# Antibody substitutions against a Rotaria RNA methyltransferase

The antibody Fv covers a mixed surface of helices, loops and a short stretch of strand on an RNA methyltransferase from Rotaria. The target sequence may represent a single domain. All structures here are computed rather than measured, as is every verdict on whether binding rises, falls or holds.

Target: MQRGTGDKENFVLDNDVDLANIKTEYDTIIAFSVTKWVHLNFGDEGLKRFFKRLYRTLLPGGRLILEPQPWPSYRLKRRMTKDITDTYNRIELKPTDFVSYLLSTEVGFESCTTIATPSHMHKGFQRSMFLFIKSSNILEN

Starting Fv: VH: EVQLVESGGGLVQPGGSLRLSCAASGFTFSDTAMSWVRQAPGKGLEWVSVITAYGDTKYADSVKGRFTISRHNSKNTLYLQMNSLRAEDTAVYYCARADFGMDVWGQGTTVTVSS VL: DIVMTQSPSFLSASVGDRVTITCRASQGVISERLAWYQQKPGKAPKLLIYAASRLQSGVPSRFSGSGSGTEFTLTISSLQPEDFATYYCQQHSSSSGFTFGQGTKLEIK

Predicted complex (target, then binder):
Amino acid sequence: MQRGTGDKENFVLDNDVDLANIKTEYDTIIAFSVTKWVHLNFGDEGLKRFFKRLYRTLLPGGRLILEPQPWPSYRLKRRMTKDITDTYNRIELKPTDFVSYLLSTEVGFESCTTIATPSHMHKGFQRSMFLFIKSSNILEN
Amino acid sequence: EVQLVESGGGLVQPGGSLRLSCAASGFTFSDTAMSWVRQAPGKGLEWVSVITAYGDTKYADSVKGRFTISRHNSKNTLYLQMNSLRAEDTAVYYCARADFGMDVWGQGTTVTVSS
Amino acid sequence: DIVMTQSPSFLSASVGDRVTITCRASQGVISERLAWYQQKPGKAPKLLIYAASRLQSGVPSRFSGSGSGTEFTLTISSLQPEDFATYYCQQHSSSSGFTFGQGTKLEIK
Repeated sequence: MQRGTGDKENFVLDNDVDLANIKTEYDTIIAFSVTKWVHLNFGDEGLKRFFKRLYRTLLPGGRLILEPQPWPSYRLKRRMTKDITDTYNRIELKPTDFVSYLLSTEVGFESCTTIATPSHMHKGFQRSMFLFIKSSNILEN
Repeated sequence: EVQLVESGGGLVQPGGSLRLSCAASGFTFSDTAMSWVRQAPGKGLEWVSVITAYGDTKYADSVKGRFTISRHNSKNTLYLQMNSLRAEDTAVYYCARADFGMDVWGQGTTVTVSS
Repeated sequence: DIVMTQSPSFLSASVGDRVTITCRASQGVISERLAWYQQKPGKAPKLLIYAASRLQSGVPSRFSGSGSGTEFTLTISSLQPEDFATYYCQQHSSSSGFTFGQGTKLEIK
């Protein structure tokens, strides 16, 4: 995962920190091919918190560019550990739900636009990329 | 089990004040958006206010400036401070967890504003 | 402000019937922010459908949702006695907050 500033050090989830206390610092975050790793290691709750952390750290008017891996890709070729297998079997928030979740009141993104697939990609290998916009006017007095 | 329980409703005169509480259990309250929705007798649902996990708030125009939503995350409690109450504020007040929609609701607490 | 208008406001139907309730928005609504609720007398509302067409966990499969833009529908494919209720559509927008439709009261004969 990349942020617009190139800072990688804050990808680690911290379940003990209130989301209200997370610093708002970036105008753009790029999260390519990272959601499966977070999802399988931390489950639905970890992925949900990861999405909320991305939203919170964006400045008003900020952007998230997200490339999620599709659900079929979650079946690992290697033997999964017991913990990852258990997490996989408990997943209810599928990748087809991510756009809806990110636009939900729980996360709060204002809009989502599907970004065009590069013209050299074949139909069978396409991964959708999504542009989410955080509202410039999210605060109340 | 996921549960929301409202309290603090009652009878109040116009111009009075009342504070509603909503006790949450069975989920990570601090990570969720929470909302108040009201329903006047015999009428439909009306959204009142929302507070996000980030602390951001928004209000329906009908209550803006008079009502204040707040949360106390370590107590797993959502609040609605209602000031300058009017007869049209008479309703059952529900608290709800906001996920993909309002997916968990309390059973409501009744506020009656009458002289 | 986005106004959500349901039709019909009142509907009477028999067990086994297919029932369709329509919700029309005064402006385009992102499907991901459109939900349907059921409310039985004296009870809190219950989420049925989110993101216009996604069935909430624990909701019977006879309920379905469809639509986009300004027109959305809730369908009950084979009405059951327990489906007597009032149904609400709802939109969410960062600019206009939340808006419920006025409700559709469904009576079962």

Numbering is sequential along each chain. Antibody residues are marked VH or VL, and unmarked residues belong to the target.

Initially, VH Tyr54 lies against Leu19, Lys52, Tyr55, Arg56 and Val107, while VH Phe100 meets Leu93, Ser100 and Tyr101. Salt bridges join VH Asp31 to Arg49 and VL Arg54 to Asp97. Each candidate is built from and compared with the reference, the best design so far.

## VH Lys54, VH Trp100 and VL Tyr98

Lysine in place of VH Tyr54, tryptophan in place of VH Phe100 and tyrosine in place of VL Phe98 are together predicted to be strongly deleterious. No reliable complex emerges. Three aromatic contacts change at once, including VL Phe98 against Thr105, so none can be singled out.

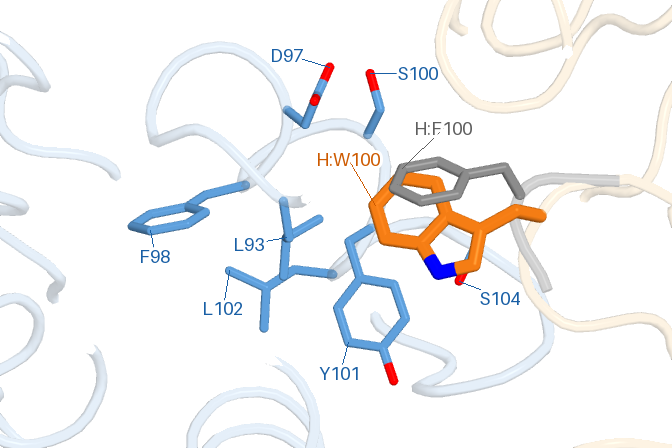
VH Trp100 overlaid on the reference pose near Leu93, Ser100 and Tyr101, with the old side chain gray, the new orange and target residues blue. Only one of the repeated predictions is pictured each time, with dashes for its possible hydrogen bonds; the text goes by what most predictions agree on, which may be fewer bonds.

## VH Asn99

Asparagine in place of VH Asp99 is predicted to be beneficial. The aspartate sits in CDR-H3, close to the like-charged Glu106, with a backbone hydrogen bond to Ser104. The uncharged asparagine rests against Glu106 and bonds backbone to backbone with Thr105. Closer pairing with this loop may explain the gain, perhaps aided by reduced repulsion. This candidate becomes the reference.

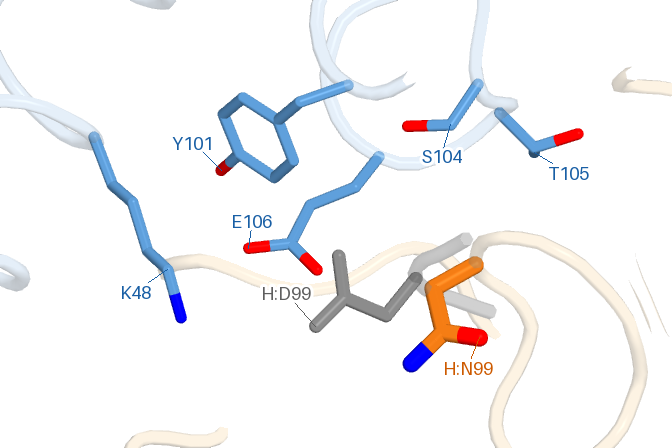
Asparagine in place of VH Asp99, with Ser104, Thr105 and Glu106.

## VH Tyr30, VL Ser33 and VL Ser54

Tyrosine in place of VH Ser30, with serine in place of both VL Arg33 and VL Arg54, is predicted to be highly deleterious. The binding mode becomes uncertain. Short serines probably cannot reproduce the arginines' bonds to Asp97 and to the backbone of Leu103 and Phe109.

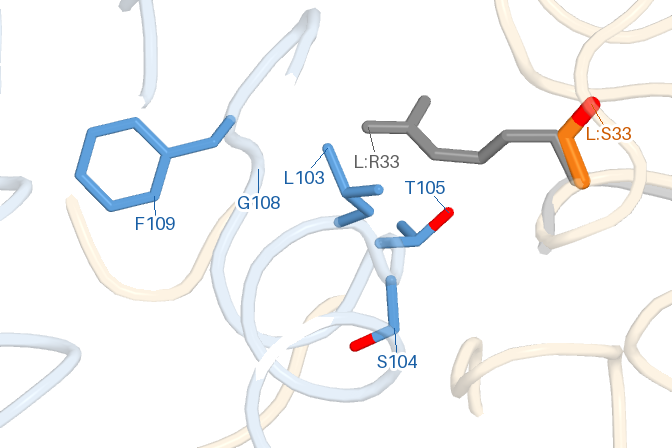
VL Ser33 overlaid on the reference pose near Leu103 and Phe109.

## VH Tyr57

Tyrosine in place of VH Thr57 is predicted to be neutral. Threonine hydrogen-bonds to Asn141, whereas tyrosine lies against Glu140 and Asn141 and bonds to their backbone. The target's C-terminal tail apparently accepts either arrangement, and the reference stays.

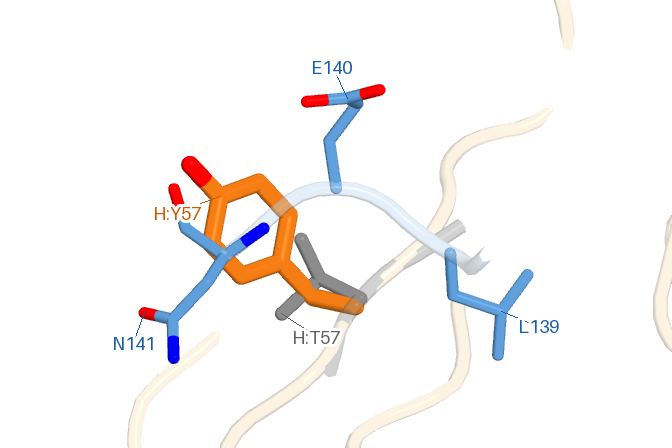
Tyrosine in place of VH Thr57, with Leu139, Glu140 and Asn141.

## VH Val30, VH Asn56 and VL Ile33

This candidate has valine in place of VH Ser30, asparagine in place of VH Asp56 and isoleucine in place of VL Arg33. It is predicted to be strongly deleterious, with no dependable pose. Isoleucine cannot donate arginine's side-chain hydrogen bonds, though the changes near Asp18 and Ile138 may also contribute.

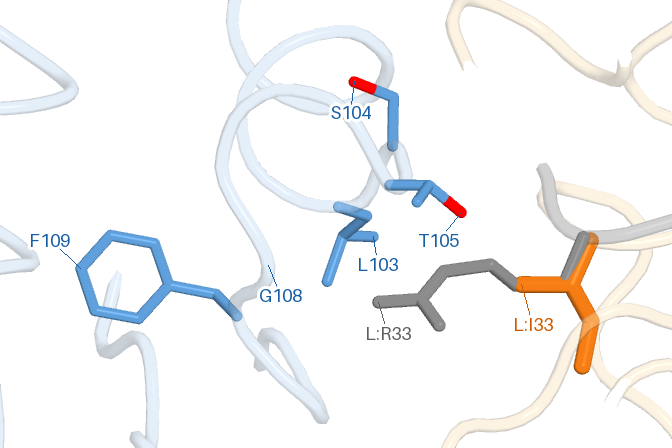
VL Ile33 overlaid on the reference pose near Leu103 and Phe109.

## VH Ser32, VH Tyr57 and VH Asp98

Serine in place of VH Thr32, tyrosine in place of VH Thr57 and aspartate in place of VH Ala98 are jointly predicted to be beneficial. Where alanine only grazes Thr105, aspartate packs against it and forms a hydrogen bond. The tyrosine covers Leu139 through Asn141, and VH position 32 makes no lasting contact before or after. The new bond is a plausible cause, but is not isolated. All three substitutions enter the reference.

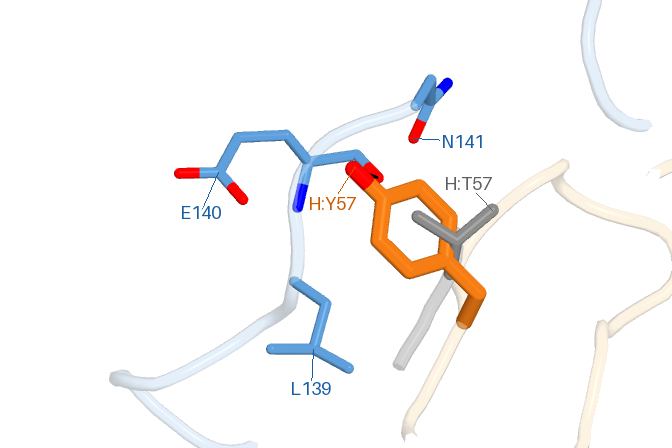
Tyrosine in place of VH Thr57, beside Leu139, Glu140 and Asn141.

## VH Glu98

Glutamate in place of VH Asp98 is predicted to be strongly deleterious. It still touches Thr105 but loses the hydrogen bond, and neighboring VH Asn99 loses its contacts with Thr105 and Glu106. With charge unchanged, the extra methylene seems too much for this site.

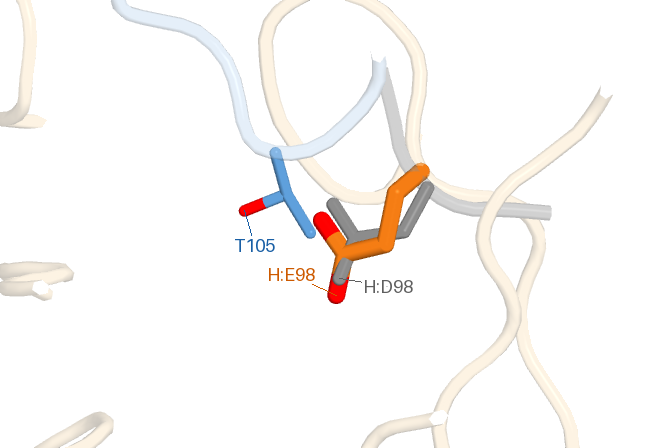
Glutamate in place of VH Asp98, with Thr105.

## VH Val57, VH Trp58 and VL Tyr54

A large deleterious effect is predicted for valine in place of VH Tyr57, tryptophan in place of VH Lys58 and tyrosine in place of VL Arg54. The model finds no convincing placement. Tyrosine cannot form the salt bridge to Asp97, and both VH substitutions reshape the surface facing Leu139.

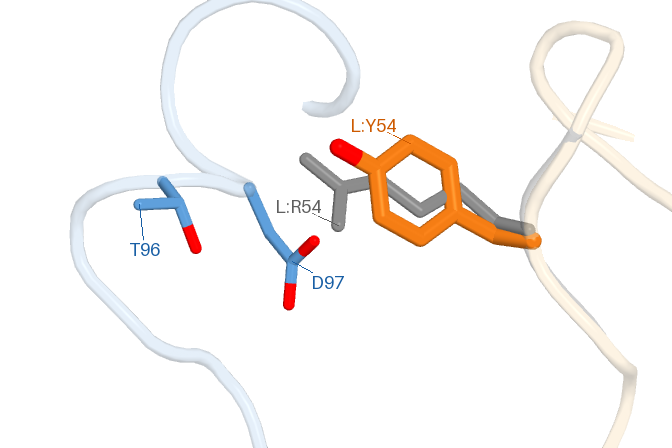
VL Tyr54 overlaid on the reference pose near Thr96 and Asp97.

## VH His99, VH His100 and VL Ile33

Histidine in place of both VH Asn99 and VH Phe100, with isoleucine in place of VL Arg33, is predicted to be highly deleterious. VH His99 keeps the Thr105 backbone bond and adds a hydrogen bond to Glu106. However, VH His100 loses the packing against Ser100 and Tyr101, and VL Ile33 gives up the bonds to the Phe109 and Glu110 backbone. These losses probably dominate.

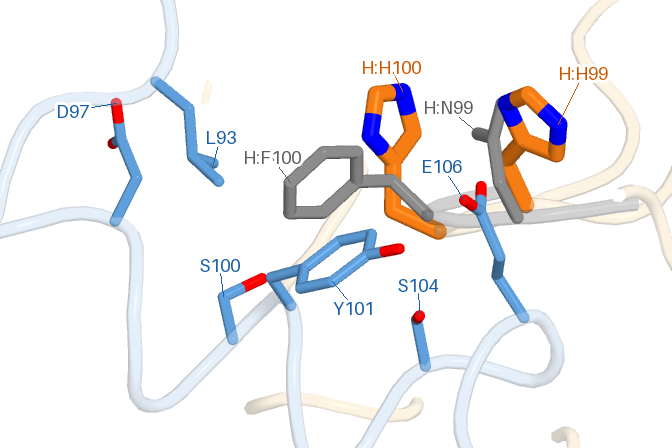
VH His99 and VH His100, with Ser100, Tyr101, Ser104 and Glu106.

## VH Arg54, VH Trp57 and VH Tyr100

Arginine in place of VH Tyr54, tryptophan in place of VH Tyr57 and tyrosine in place of VH Phe100 are predicted to be strongly deleterious together. The pose is unresolved. One suspect is the arginine, which exchanges a well-packed ring for positive charge near Lys52 and Arg56.

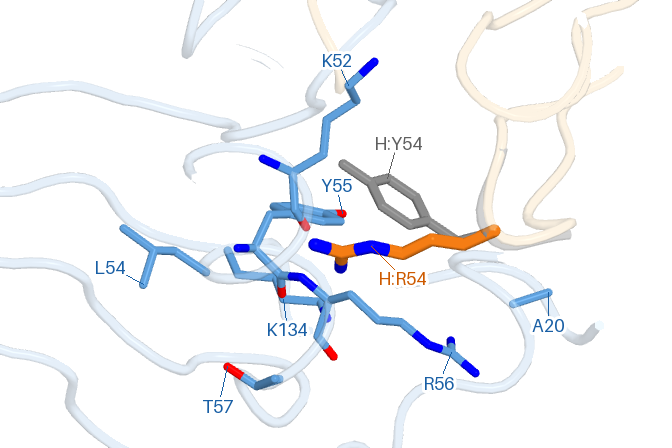
VH Arg54 overlaid on the reference pose near Lys52, Tyr55 and Arg56.

## VH Phe57, VH Asp99 and VL Lys94

With phenylalanine in place of VH Tyr57, aspartate in place of VH Asn99 and lysine in place of VL Ser94, the predicted effect is neutral. Phenylalanine retains contact with Glu140, and lysine settles against Gly108. Aspartate faces the like charge of Glu106, and both VH positions 98 and 99 lose their bonds to Thr105, but a new salt bridge from VH Asp99 to Lys48 may compensate. The reference is unchanged.

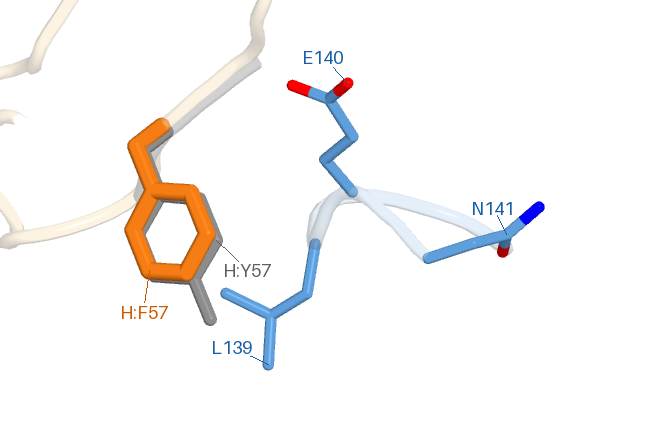
Phenylalanine in place of VH Tyr57, with Leu139, Glu140 and Asn141.

## VH Arg31, VH Ser58 and VL Tyr54

Arginine in place of VH Asp31, serine in place of VH Lys58 and tyrosine in place of VL Arg54 are predicted to be severely deleterious. No trustworthy complex results. Removing the partners of both Arg49 and Asp97, while putting positive charge near Arg49, is a likely reason.

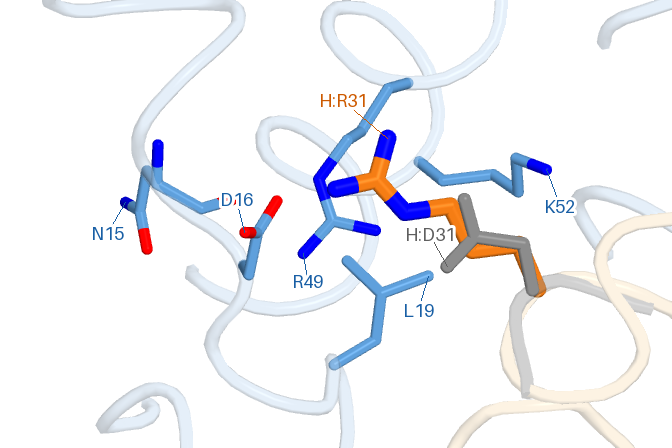
VH Arg31 overlaid on the reference pose near Arg49 and Lys52.

## VH Phe50, VH Asp99 and VL Thr30

The combination of phenylalanine in place of VH Val50, aspartate in place of VH Asn99 and threonine in place of VL Ile30 is predicted to be strongly deleterious. Its placement is unreliable. VH Asp99 has been tolerated before, so the bulky ring may be crowding Thr105, which valine only brushes. The contacts cannot settle this.

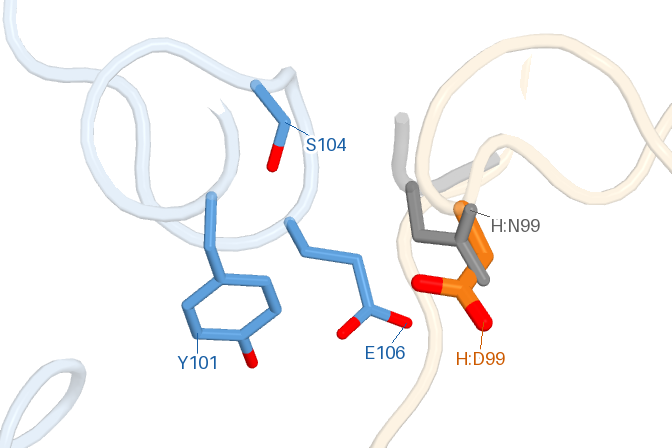
Aspartate in place of VH Asn99, with Tyr101, Ser104 and Glu106.

## VH Lys30, VH Arg53 and VL Phe32

Lysine in place of VH Ser30, arginine in place of VH Ala53 and phenylalanine in place of VL Glu32 are predicted to be highly deleterious. No clear pose is found. All three add bulk, which may not fit where alanine meets Leu19 or glutamate meets Val99, Ser100 and Leu103.

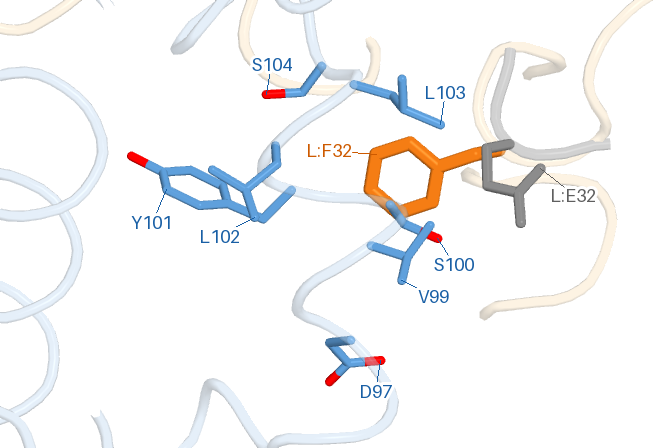
VL Phe32 overlaid on the reference pose near Val99, Ser100 and Leu103.

## VH Thr54, VL Lys30 and VL Ser51

The prediction is strongly deleterious for threonine in place of VH Tyr54, lysine in place of VL Ile30 and serine in place of VL Ala51. The complex is poorly defined. Both original VL residues make only marginal contact, so suspicion falls on losing the tyrosine's broad packing and its bond to the Val107 backbone.

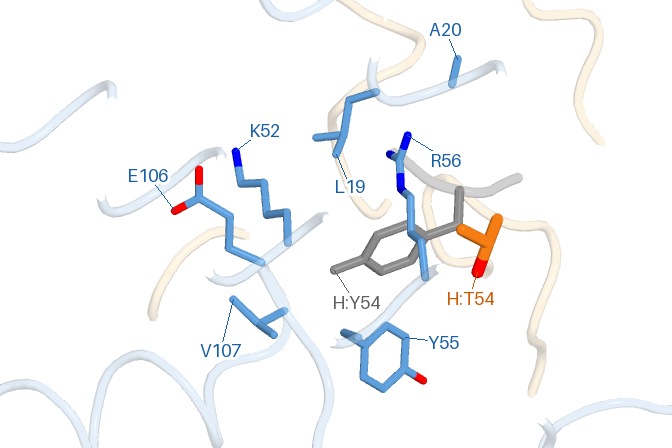
Threonine in place of VH Tyr54, with Leu19, Lys52, Tyr55, Arg56 and Val107.

## VH Tyr100

Tyrosine in place of VH Phe100 is predicted to be neutral. The ring stays against Ser100 and Tyr101 and also reaches Ser104, while two VL contacts lapse. The hydroxyl appears tolerated without adding anything, so the reference keeps phenylalanine.

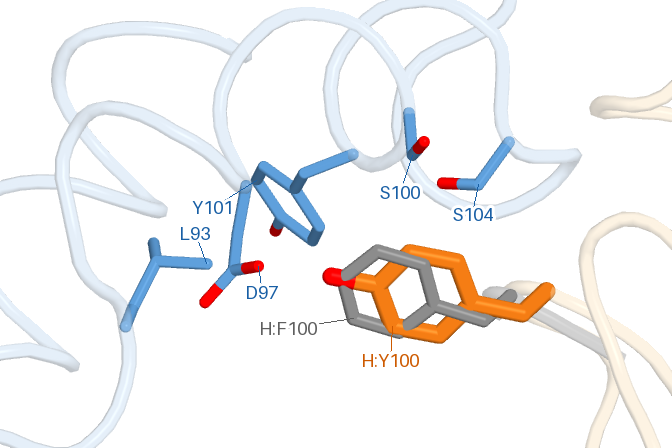
Tyrosine in place of VH Phe100, with Ser100, Tyr101 and Ser104.

## VH Lys55, VH Phe57 and VH Glu99

Lysine in place of VH Gly55, phenylalanine in place of VH Tyr57 and glutamate in place of VH Asn99 are collectively predicted to be beneficial. Lysine packs against Ala20, which glycine hardly reaches, and phenylalanine's tail contact narrows to Asn141. Glutamate keeps the Thr105 backbone bond while adding a Lys48 salt bridge and contact with Tyr101. These may outweigh repulsion from Glu106, although no substitution is isolated. All three are carried forward.

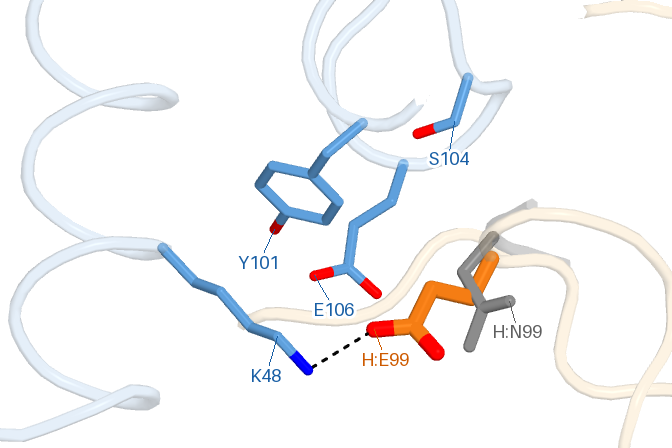
Glutamate in place of VH Asn99, with Lys48, Tyr101 and Glu106.

## The resulting Fv

This last reference is the best design overall, with a confidently modelled interface and much better predicted binding than the start. It differs by VH Ser32, Lys55, Phe57, Asp98 and Glu99.

Final Fv: VH: EVQLVESGGGLVQPGGSLRLSCAASGFTFSDSAMSWVRQAPGKGLEWVSVITAYKDFKYADSVKGRFTISRHNSKNTLYLQMNSLRAEDTAVYYCARDEFGMDVWGQGTTVTVSS VL: DIVMTQSPSFLSASVGDRVTITCRASQGVISERLAWYQQKPGKAPKLLIYAASRLQSGVPSRFSGSGSGTEFTLTISSLQPEDFATYYCQQHSSSSGFTFGQGTKLEIK

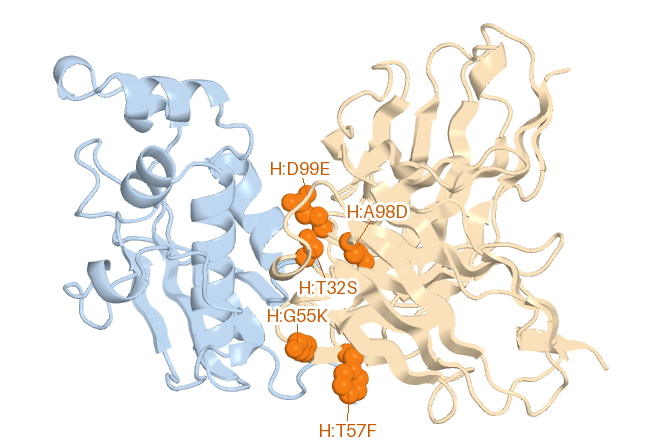
The final complex, with the target pale blue, the Fv pale orange and side chains that differ from the start as orange spheres.

## What the target wants

The predictions favor a close fit between CDR-H3 and the loop around Thr105. VH position 98 prefers aspartate to the longer glutamate, although the final model shows it packing on Thr105 without the hydrogen bond. VH position 99 does well with asparagine or, in combination, glutamate, both pairing with the Thr105 backbone. Glutamate also reaches Lys48. VH position 100 suits phenylalanine or tyrosine against Ser100 and Tyr101, and VH position 57 is permissive, accepting threonine, tyrosine or phenylalanine.

The predictions also favor keeping VH Tyr54 against the patch from Leu19 to Val107, VH Asp31 opposite Arg49, VL Arg54 opposite Asp97, and VL Arg33 bonded to the backbone around Phe109. Every candidate replacing one of these is predicted to be strongly deleterious, though always alongside other substitutions. On that limited evidence, avoid removing these rings and charges, or adding bulk beside Thr105.